Biochemist: A tryptophan, with its broad ring and hydrogen-bonding nitrogen, stands out on a helix of our target, a transcriptional repressor from Pasteurellaceae.

The target reads: MRQAKTDLAEQIFSATDRLMAREGLNQLSMHKLAKEANVAAGTIYLYFKNKDELLEQFAHRVFSMFMATLEKDFDETKPFFEQYRQMWKNIWYFLQENPTILSNLKQYESLPNFKDICKNIKNCRWDLFCHQAQKAGLLAELSEDILV

The starting minibinder reads: DDDDDEDDEDDDDDEEEREFEERLARFLKKMSLDDFRAMMHFMAWMFGFDKDDIKEFKDLLEKFEGEITVETFEKFDKFFEKYAERLERAMERR

Structure prediction before any mutation:
Amino acid sequence: MRQAKTDLAEQIFSATDRLMAREGLNQLSMHKLAKEANVAAGTIYLYFKNKDELLEQFAHRVFSMFMATLEKDFDETKPFFEQYRQMWKNIWYFLQENPTILSNLKQYESLPNFKDICKNIKNCRWDLFCHQAQKAGLLAELSEDILV
Amino acid sequence: DDDDDEDDEDDDDDEEEREFEERLARFLKKMSLDDFRAMMHFMAWMFGFDKDDIKEFKDLLEKFEGEITVETFEKFDKFFEKYAERLERAMERR
Repeated sequence: MRQAKTDLAEQIFSATDRLMAREGLNQLSMHKLAKEANVAAGTIYLYFKNKDELLEQFAHRVFSMFMATLEKDFDETKPFFEQYRQMWKNIWYFLQENPTILSNLKQYESLPNFKDICKNIKNCRWDLFCHQAQKAGLLAELSEDILV
Repeated sequence: DDDDDEDDEDDDDDEEEREFEERLARFLKKMSLDDFRAMMHFMAWMFGFDKDDIKEFKDLLEKFEGEITVETFEKFDKFFEKYAERLERAMERR
């Protein structure tokens, strides 16, 4: 029961990605999502009370997927910079293999509770470091290199 | 010239890096400028930039109109690396 429910939720989330990439976030509806996922309309309501809840859980699923990708082959014994580089490469390979997700990146910012979800990701092992980071000088340096 | 003879390192690491760069170059050739901007902006969120830094980085990305190349990608990636290095140093002080 619980595993079958989880598998069907993932089927709906995958359909959400496909439909969002094809028609845009603003065109999503529970009916379209059920049709895209090849499930009965009533079935989708067994998992999600409404579109807002579906999209909120979808956003969590997206960030959970990225967090798992970031931590692939993680080795805490390596220097921090090398751990960072490995995480970057993991994300890069993931996006190369998942072009639908890449095309949706801009739209994910419009998902419900996007900032709250980012707070959860910022509670990962890097968040303690990032909170105290300096900001203005680093951005100014990069701006000069890129805008030339 | 003898102080930099660390070529006894594994060539496997160099080959992996070259393969990554080759795949990256092919992928970047197919990527639209909007997708590149969206990806880099999303990565800033993923790596925990604070809200002000994300806004400034997004503004920088929107001003970029150059060609997407491995060199361009590495310039943006260097920003993340410098950010991570500054954060690590700040944590080491206290």

Structural biologist: That is the target's W88, one turn from W92. Every structure and binding outcome here is a prediction from modeled complexes, with nothing measured.

Biochemist: What does A84->R do in the binder's fourth helix?

Structural biologist: It ranks worse, so the starting design stays. Neither version settles into a reliable pose, which leaves no contacts to explain the result.

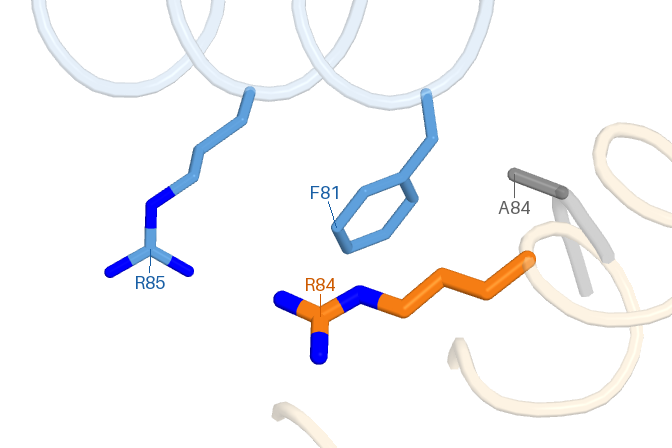
A84->R near target F81 and R85, with the old binder overlaid on the new pose; the old side chain is gray, the new orange and target residues blue. Throughout, dashed lines are the polar contacts of just the one model drawn; a bond that most other predictions lack is treated as absent in the text.

Biochemist: What about A38->S + W45->R + F73->Y + E88->M?

Structural biologist: Predicted affinity rises, making this the current lead, and a defined pose appears. On the binder's second helix, S38 rests against target K106 and R45 forms a salt bridge with E109. On its fourth, Y73 touches W88 and W92 and hydrogen-bonds to W88, while M88 meets F80 and F129. Tyrosine adds a hydroxyl, and methionine plausibly suits aromatic neighbors better than glutamate, but the mutations share the credit.

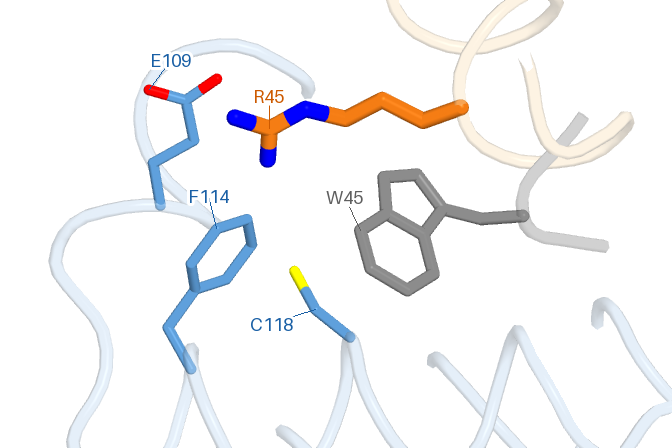
W45->R with target E109, F114 and C118.

Biochemist: And adding F20->W + H41->R + A84->R?

Structural biologist: That ranks better and becomes the current lead. In the first helix, W20 keeps phenylalanine's contacts with target K89, W92 and Y93, and its larger ring also reaches W88. R84 trades target Y84 for F81. Position 41, previously without a steady partner, now puts a positive charge near K106. Binder M88 loses target F80, while F49 gains W126. The wider ring may help, though no design isolates it.

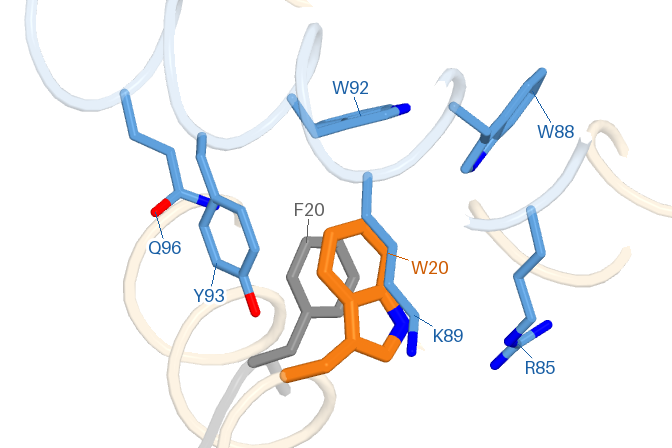
F20->W among target W88, K89, W92 and Y93.

Biochemist: How does F27->A + S38->Q + F80->W fare?

Structural biologist: Predicted binding is much weaker. Binder F27, in the first helix, lies against target W92, Q96 and L102; alanine retains only Q96. Q38 merely grazes its neighbors, much as serine does, and W80 meets Y84 instead of W88. The pose moves and binder E17 loses its salt bridge to K89. Lost aromatic packing is a plausible cause, but the mutations cannot be separated.

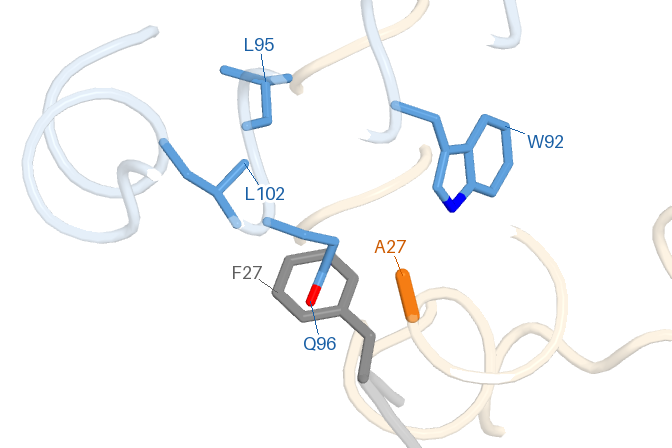
F27->A beside target W92, L95, Q96 and L102.

Biochemist: And F80->L alone?

Structural biologist: It ranks far worse. Binder F80, in the fourth helix, leans on target W88, and with leucine there is no dependable pose. Being hydrophobic seems insufficient here; the flat ring probably matters.

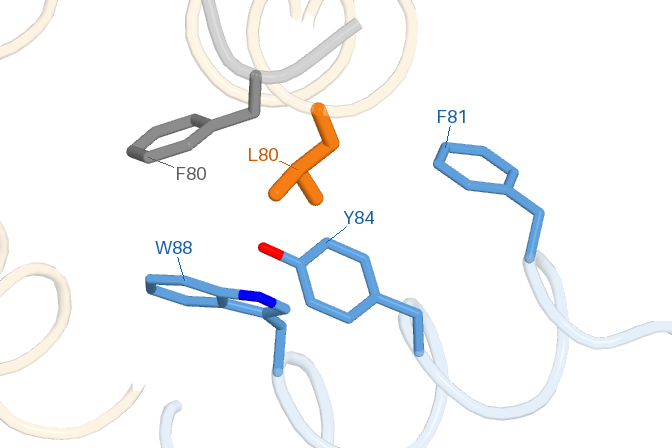
F80->L near target F81, Y84 and W88.

Biochemist: What happens with F47->M in the second helix?

Structural biologist: Predicted affinity falls sharply. F47 nestles among target L70, Y84, M87, W88, I91 and W126, whereas the methionine version has no well-defined placement. A slim, flexible chain presumably cannot fill that hydrophobic pocket as a rigid ring does.

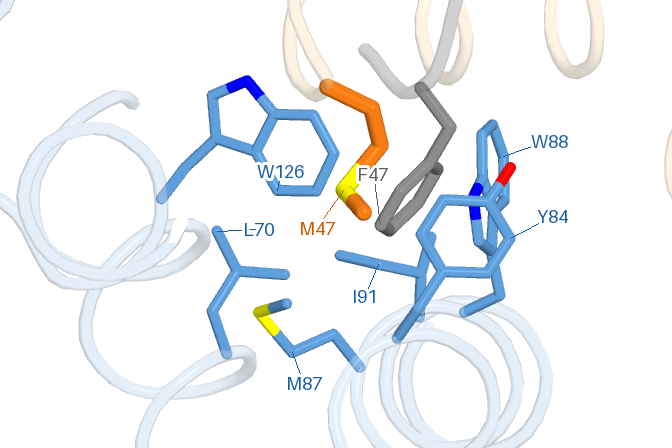
F47->M surrounded by target L70, Y84, M87, W88, I91 and W126.

Biochemist: What of R23->Q + R45->A + K51->R?

Structural biologist: This design is far inferior by the score, and its pose is uncertain. In the current lead, R23 touches target Y93, hydrogen-bonds to Q96 and pairs with E97. R45 pairs with E109 and contacts L147 and V148, while K51, in the third helix, only brushes D145. Removing the arginines' salt bridges is the likeliest cost, though that is an inference.

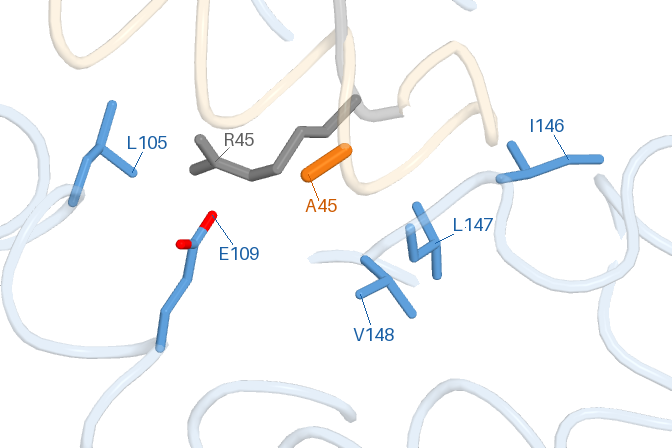
R45->A overlaid on the earlier pose, near target E109, L147 and V148.

Biochemist: And E17->K in the first helix?

Structural biologist: It is expected to be a weaker binder. E17 forms salt bridges with target R85 and K89; lysine finds no lasting partner, as fits a positive charge facing a positive patch. Other contacts go too, including binder R23 with E97 and F49 with W126.

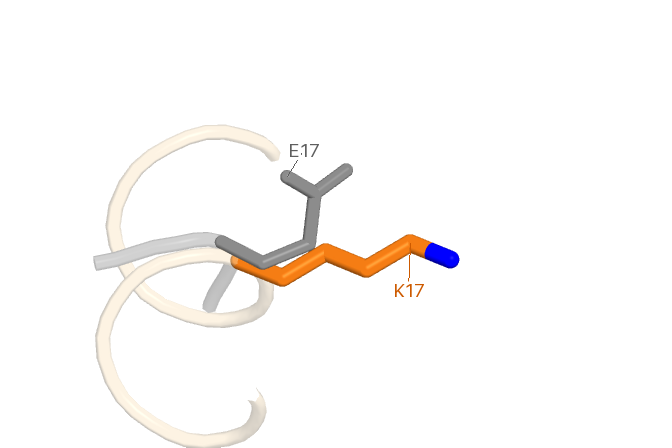
E17->K, with the old binder overlaid on the new pose and no target residue near enough to draw.

Biochemist: What does M31->F do in the loop after that helix?

Structural biologist: It ranks far worse, with no trustworthy pose. M31 only skims target W92 and L102, so its contacts do not explain such a drop. A rigid ring might crowd the loop.

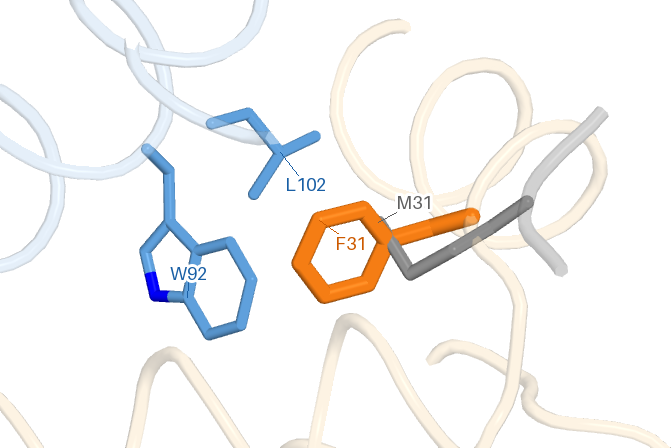
M31->F beside target W92 and L102.

Biochemist: How about M46->F + Y73->L + M88->I?

Structural biologist: Predicted binding is far weaker, and the placement becomes unreliable. In the current lead, M46 fits against target F66, I91 and L147, Y73 hydrogen-bonds to W88 and touches W92, and binder M88 meets F81. Leucine cannot make that hydrogen bond, and both methionines give way to less adaptable shapes. Any of these could be responsible.

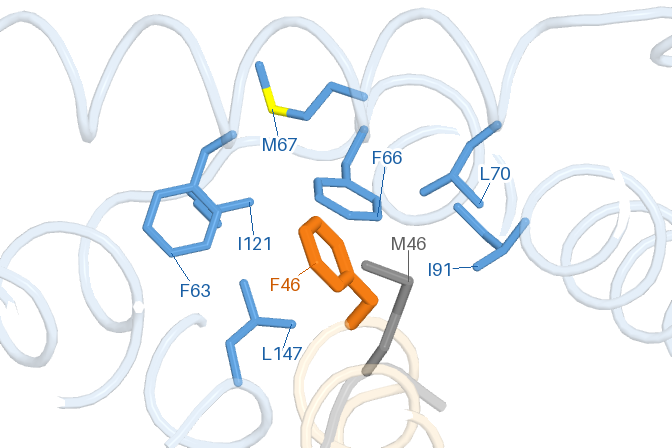
M46->F near target F66, L70, I91 and L147.

Biochemist: And L24->Y + F42->D + L87->S + M88->L?

Structural biologist: Predicted affinity drops steeply, and no clear pose remains. The original residues all make nonpolar contacts: L24 with target W92, F42 with F66, I91 and L105, L87 with L139, and M88 with F81. Burying aspartate in the hydrophobic patch around position 42 would be costly, but it is not tested alone.

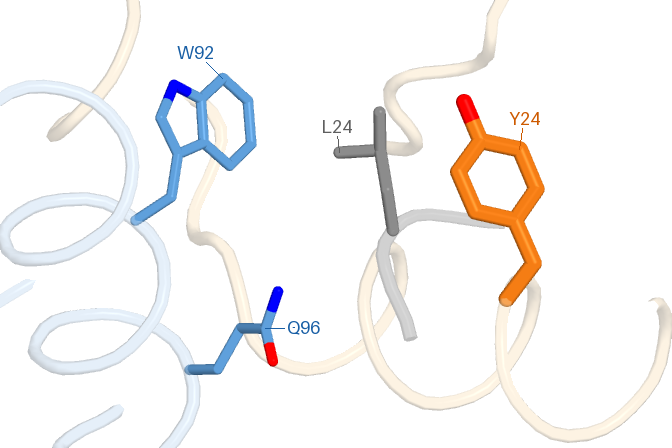
L24->Y overlaid on the earlier pose, beside target W92 and Q96.

Biochemist: What comes of D35->Q in the second helix?

Structural biologist: It is superior by the score and becomes the current lead. Glutamine keeps aspartate's contact with target L102 and adds a hydrogen bond to S103, while binder M46 gains L70. A longer, neutral side chain probably sits more comfortably beside leucine.

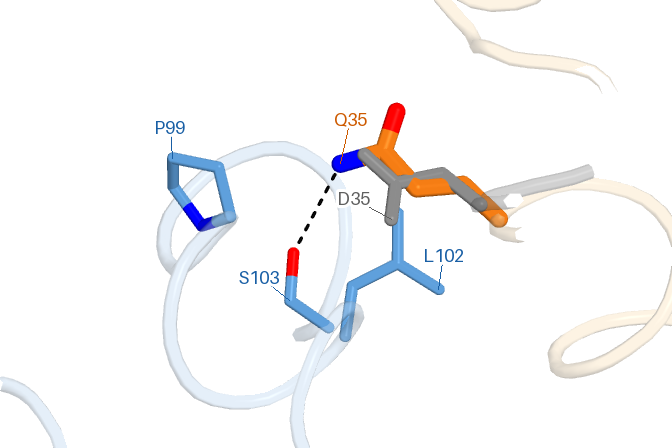
D35->Q with target P99, L102 and S103.

Biochemist: And D77->M in the fourth helix?

Structural biologist: That is expected to be a much weaker binder. Aspartate hardly reaches target W88, whereas methionine presses against Y84 and W88. The binder shifts, gaining contacts such as F42 with Y108 and F114, but W20 loses W88, M39 loses L102 and M40 loses W92. The added packing may come at the expense of a better overall fit.

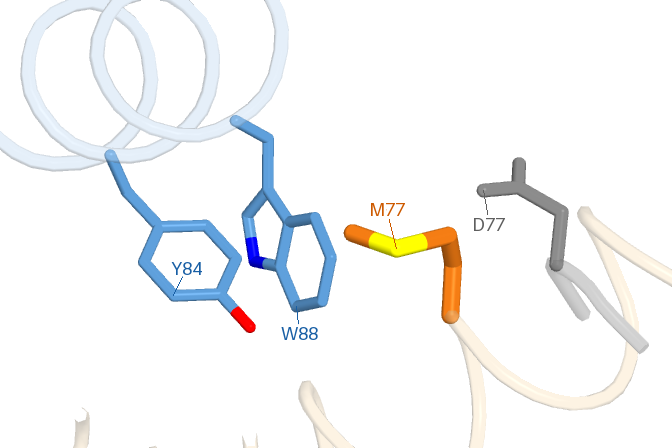
D77->M against target Y84 and W88.

Biochemist: What about R23->K + F80->L + L87->A?

Structural biologist: It ranks far worse and lacks a convincing pose. Lysine keeps the charge but may not reproduce R23's links to target Q96 and E97. Alanine shortens L87, which now contacts target F80, F81, Y84 and F129. However, F80->L, which removes the ring against W88, is already very costly alone, so this says little about the other mutations.

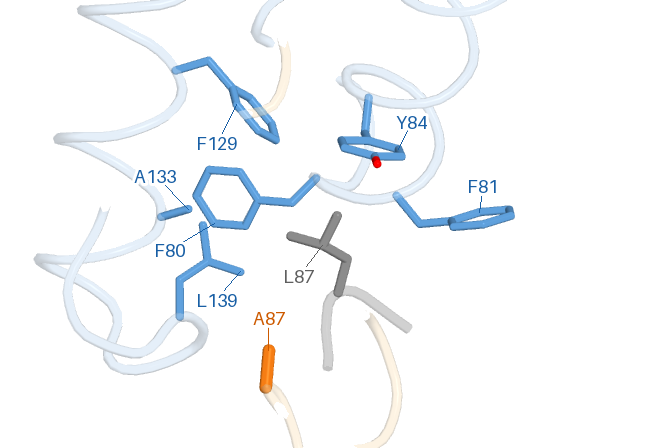
L87->A overlaid on the earlier pose, near target F80, F81, Y84 and F129.

Biochemist: And F42->M in the second helix?

Structural biologist: Predicted binding is stronger, so it becomes the current lead. Phenylalanine touches target F66, I91 and L105; methionine keeps only F66. As the pose adjusts, binder R45 gains F114, Y73 packs against W88 and L87 reaches A133, while M39 loses L102, L87 loses Y84 and M91 loses P79. The local contacts do not explain the gain; perhaps a flexible yet still nonpolar chain lets the helices settle better.

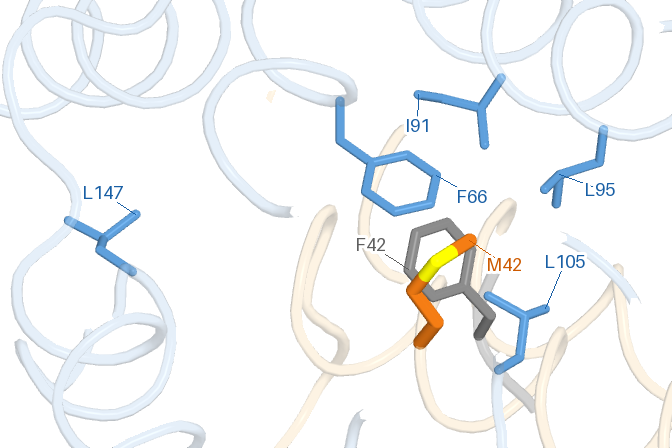
F42->M near target F66, I91 and L105.

Biochemist: Which design comes out best overall?

Structural biologist: That one, which ranks far better than the start and has a confidently predicted interface. It carries F20->W + D35->Q + A38->S + H41->R + F42->M + W45->R + F73->Y + A84->R + E88->M.

Its sequence is: DDDDDEDDEDDDDDEEEREWEERLARFLKKMSLDQFRSMMRMMARMFGFDKDDIKEFKDLLEKFEGEITVETYEKFDKFFEKYRERLMRAMERR

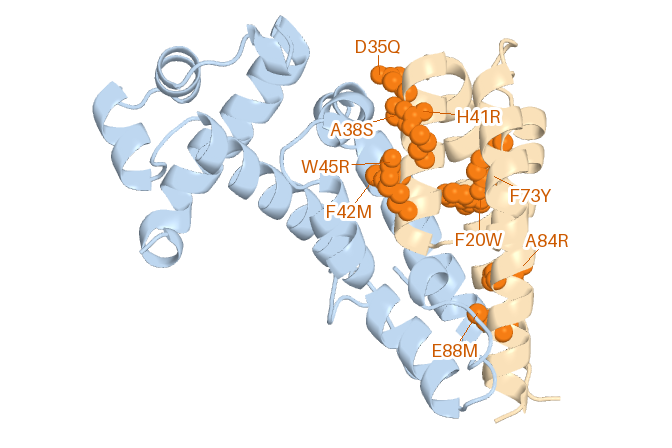
The final complex, with the target pale blue, the binder pale orange and side chains changed from the start as orange spheres.

Biochemist: So what does this target want from a binder?

Structural biologist: The predictions favor a hydrophobic face around target W88 and W92, built from binder W20, F27, F47, Y73 and F80. The evidence for rings is clearest at 47 and 80. Methionines at 42, 46 and 88 cover target F66, L70, F80 and F81, with direct support for methionine at 42.

Around that core, they favor complementary charges: binder E17 facing R85 and K89, R23 facing E97, D34 facing K106, and R41 and R45 facing E109. Neutral glutamine suits position 35 beside L102, although its hydrogen bond to S103 is absent from the final model.

They argue against a positive charge at 17, leucine at 80, methionine at 47, and extra hydrophobic bulk at 31 or 77, where the original side chains make only light contact.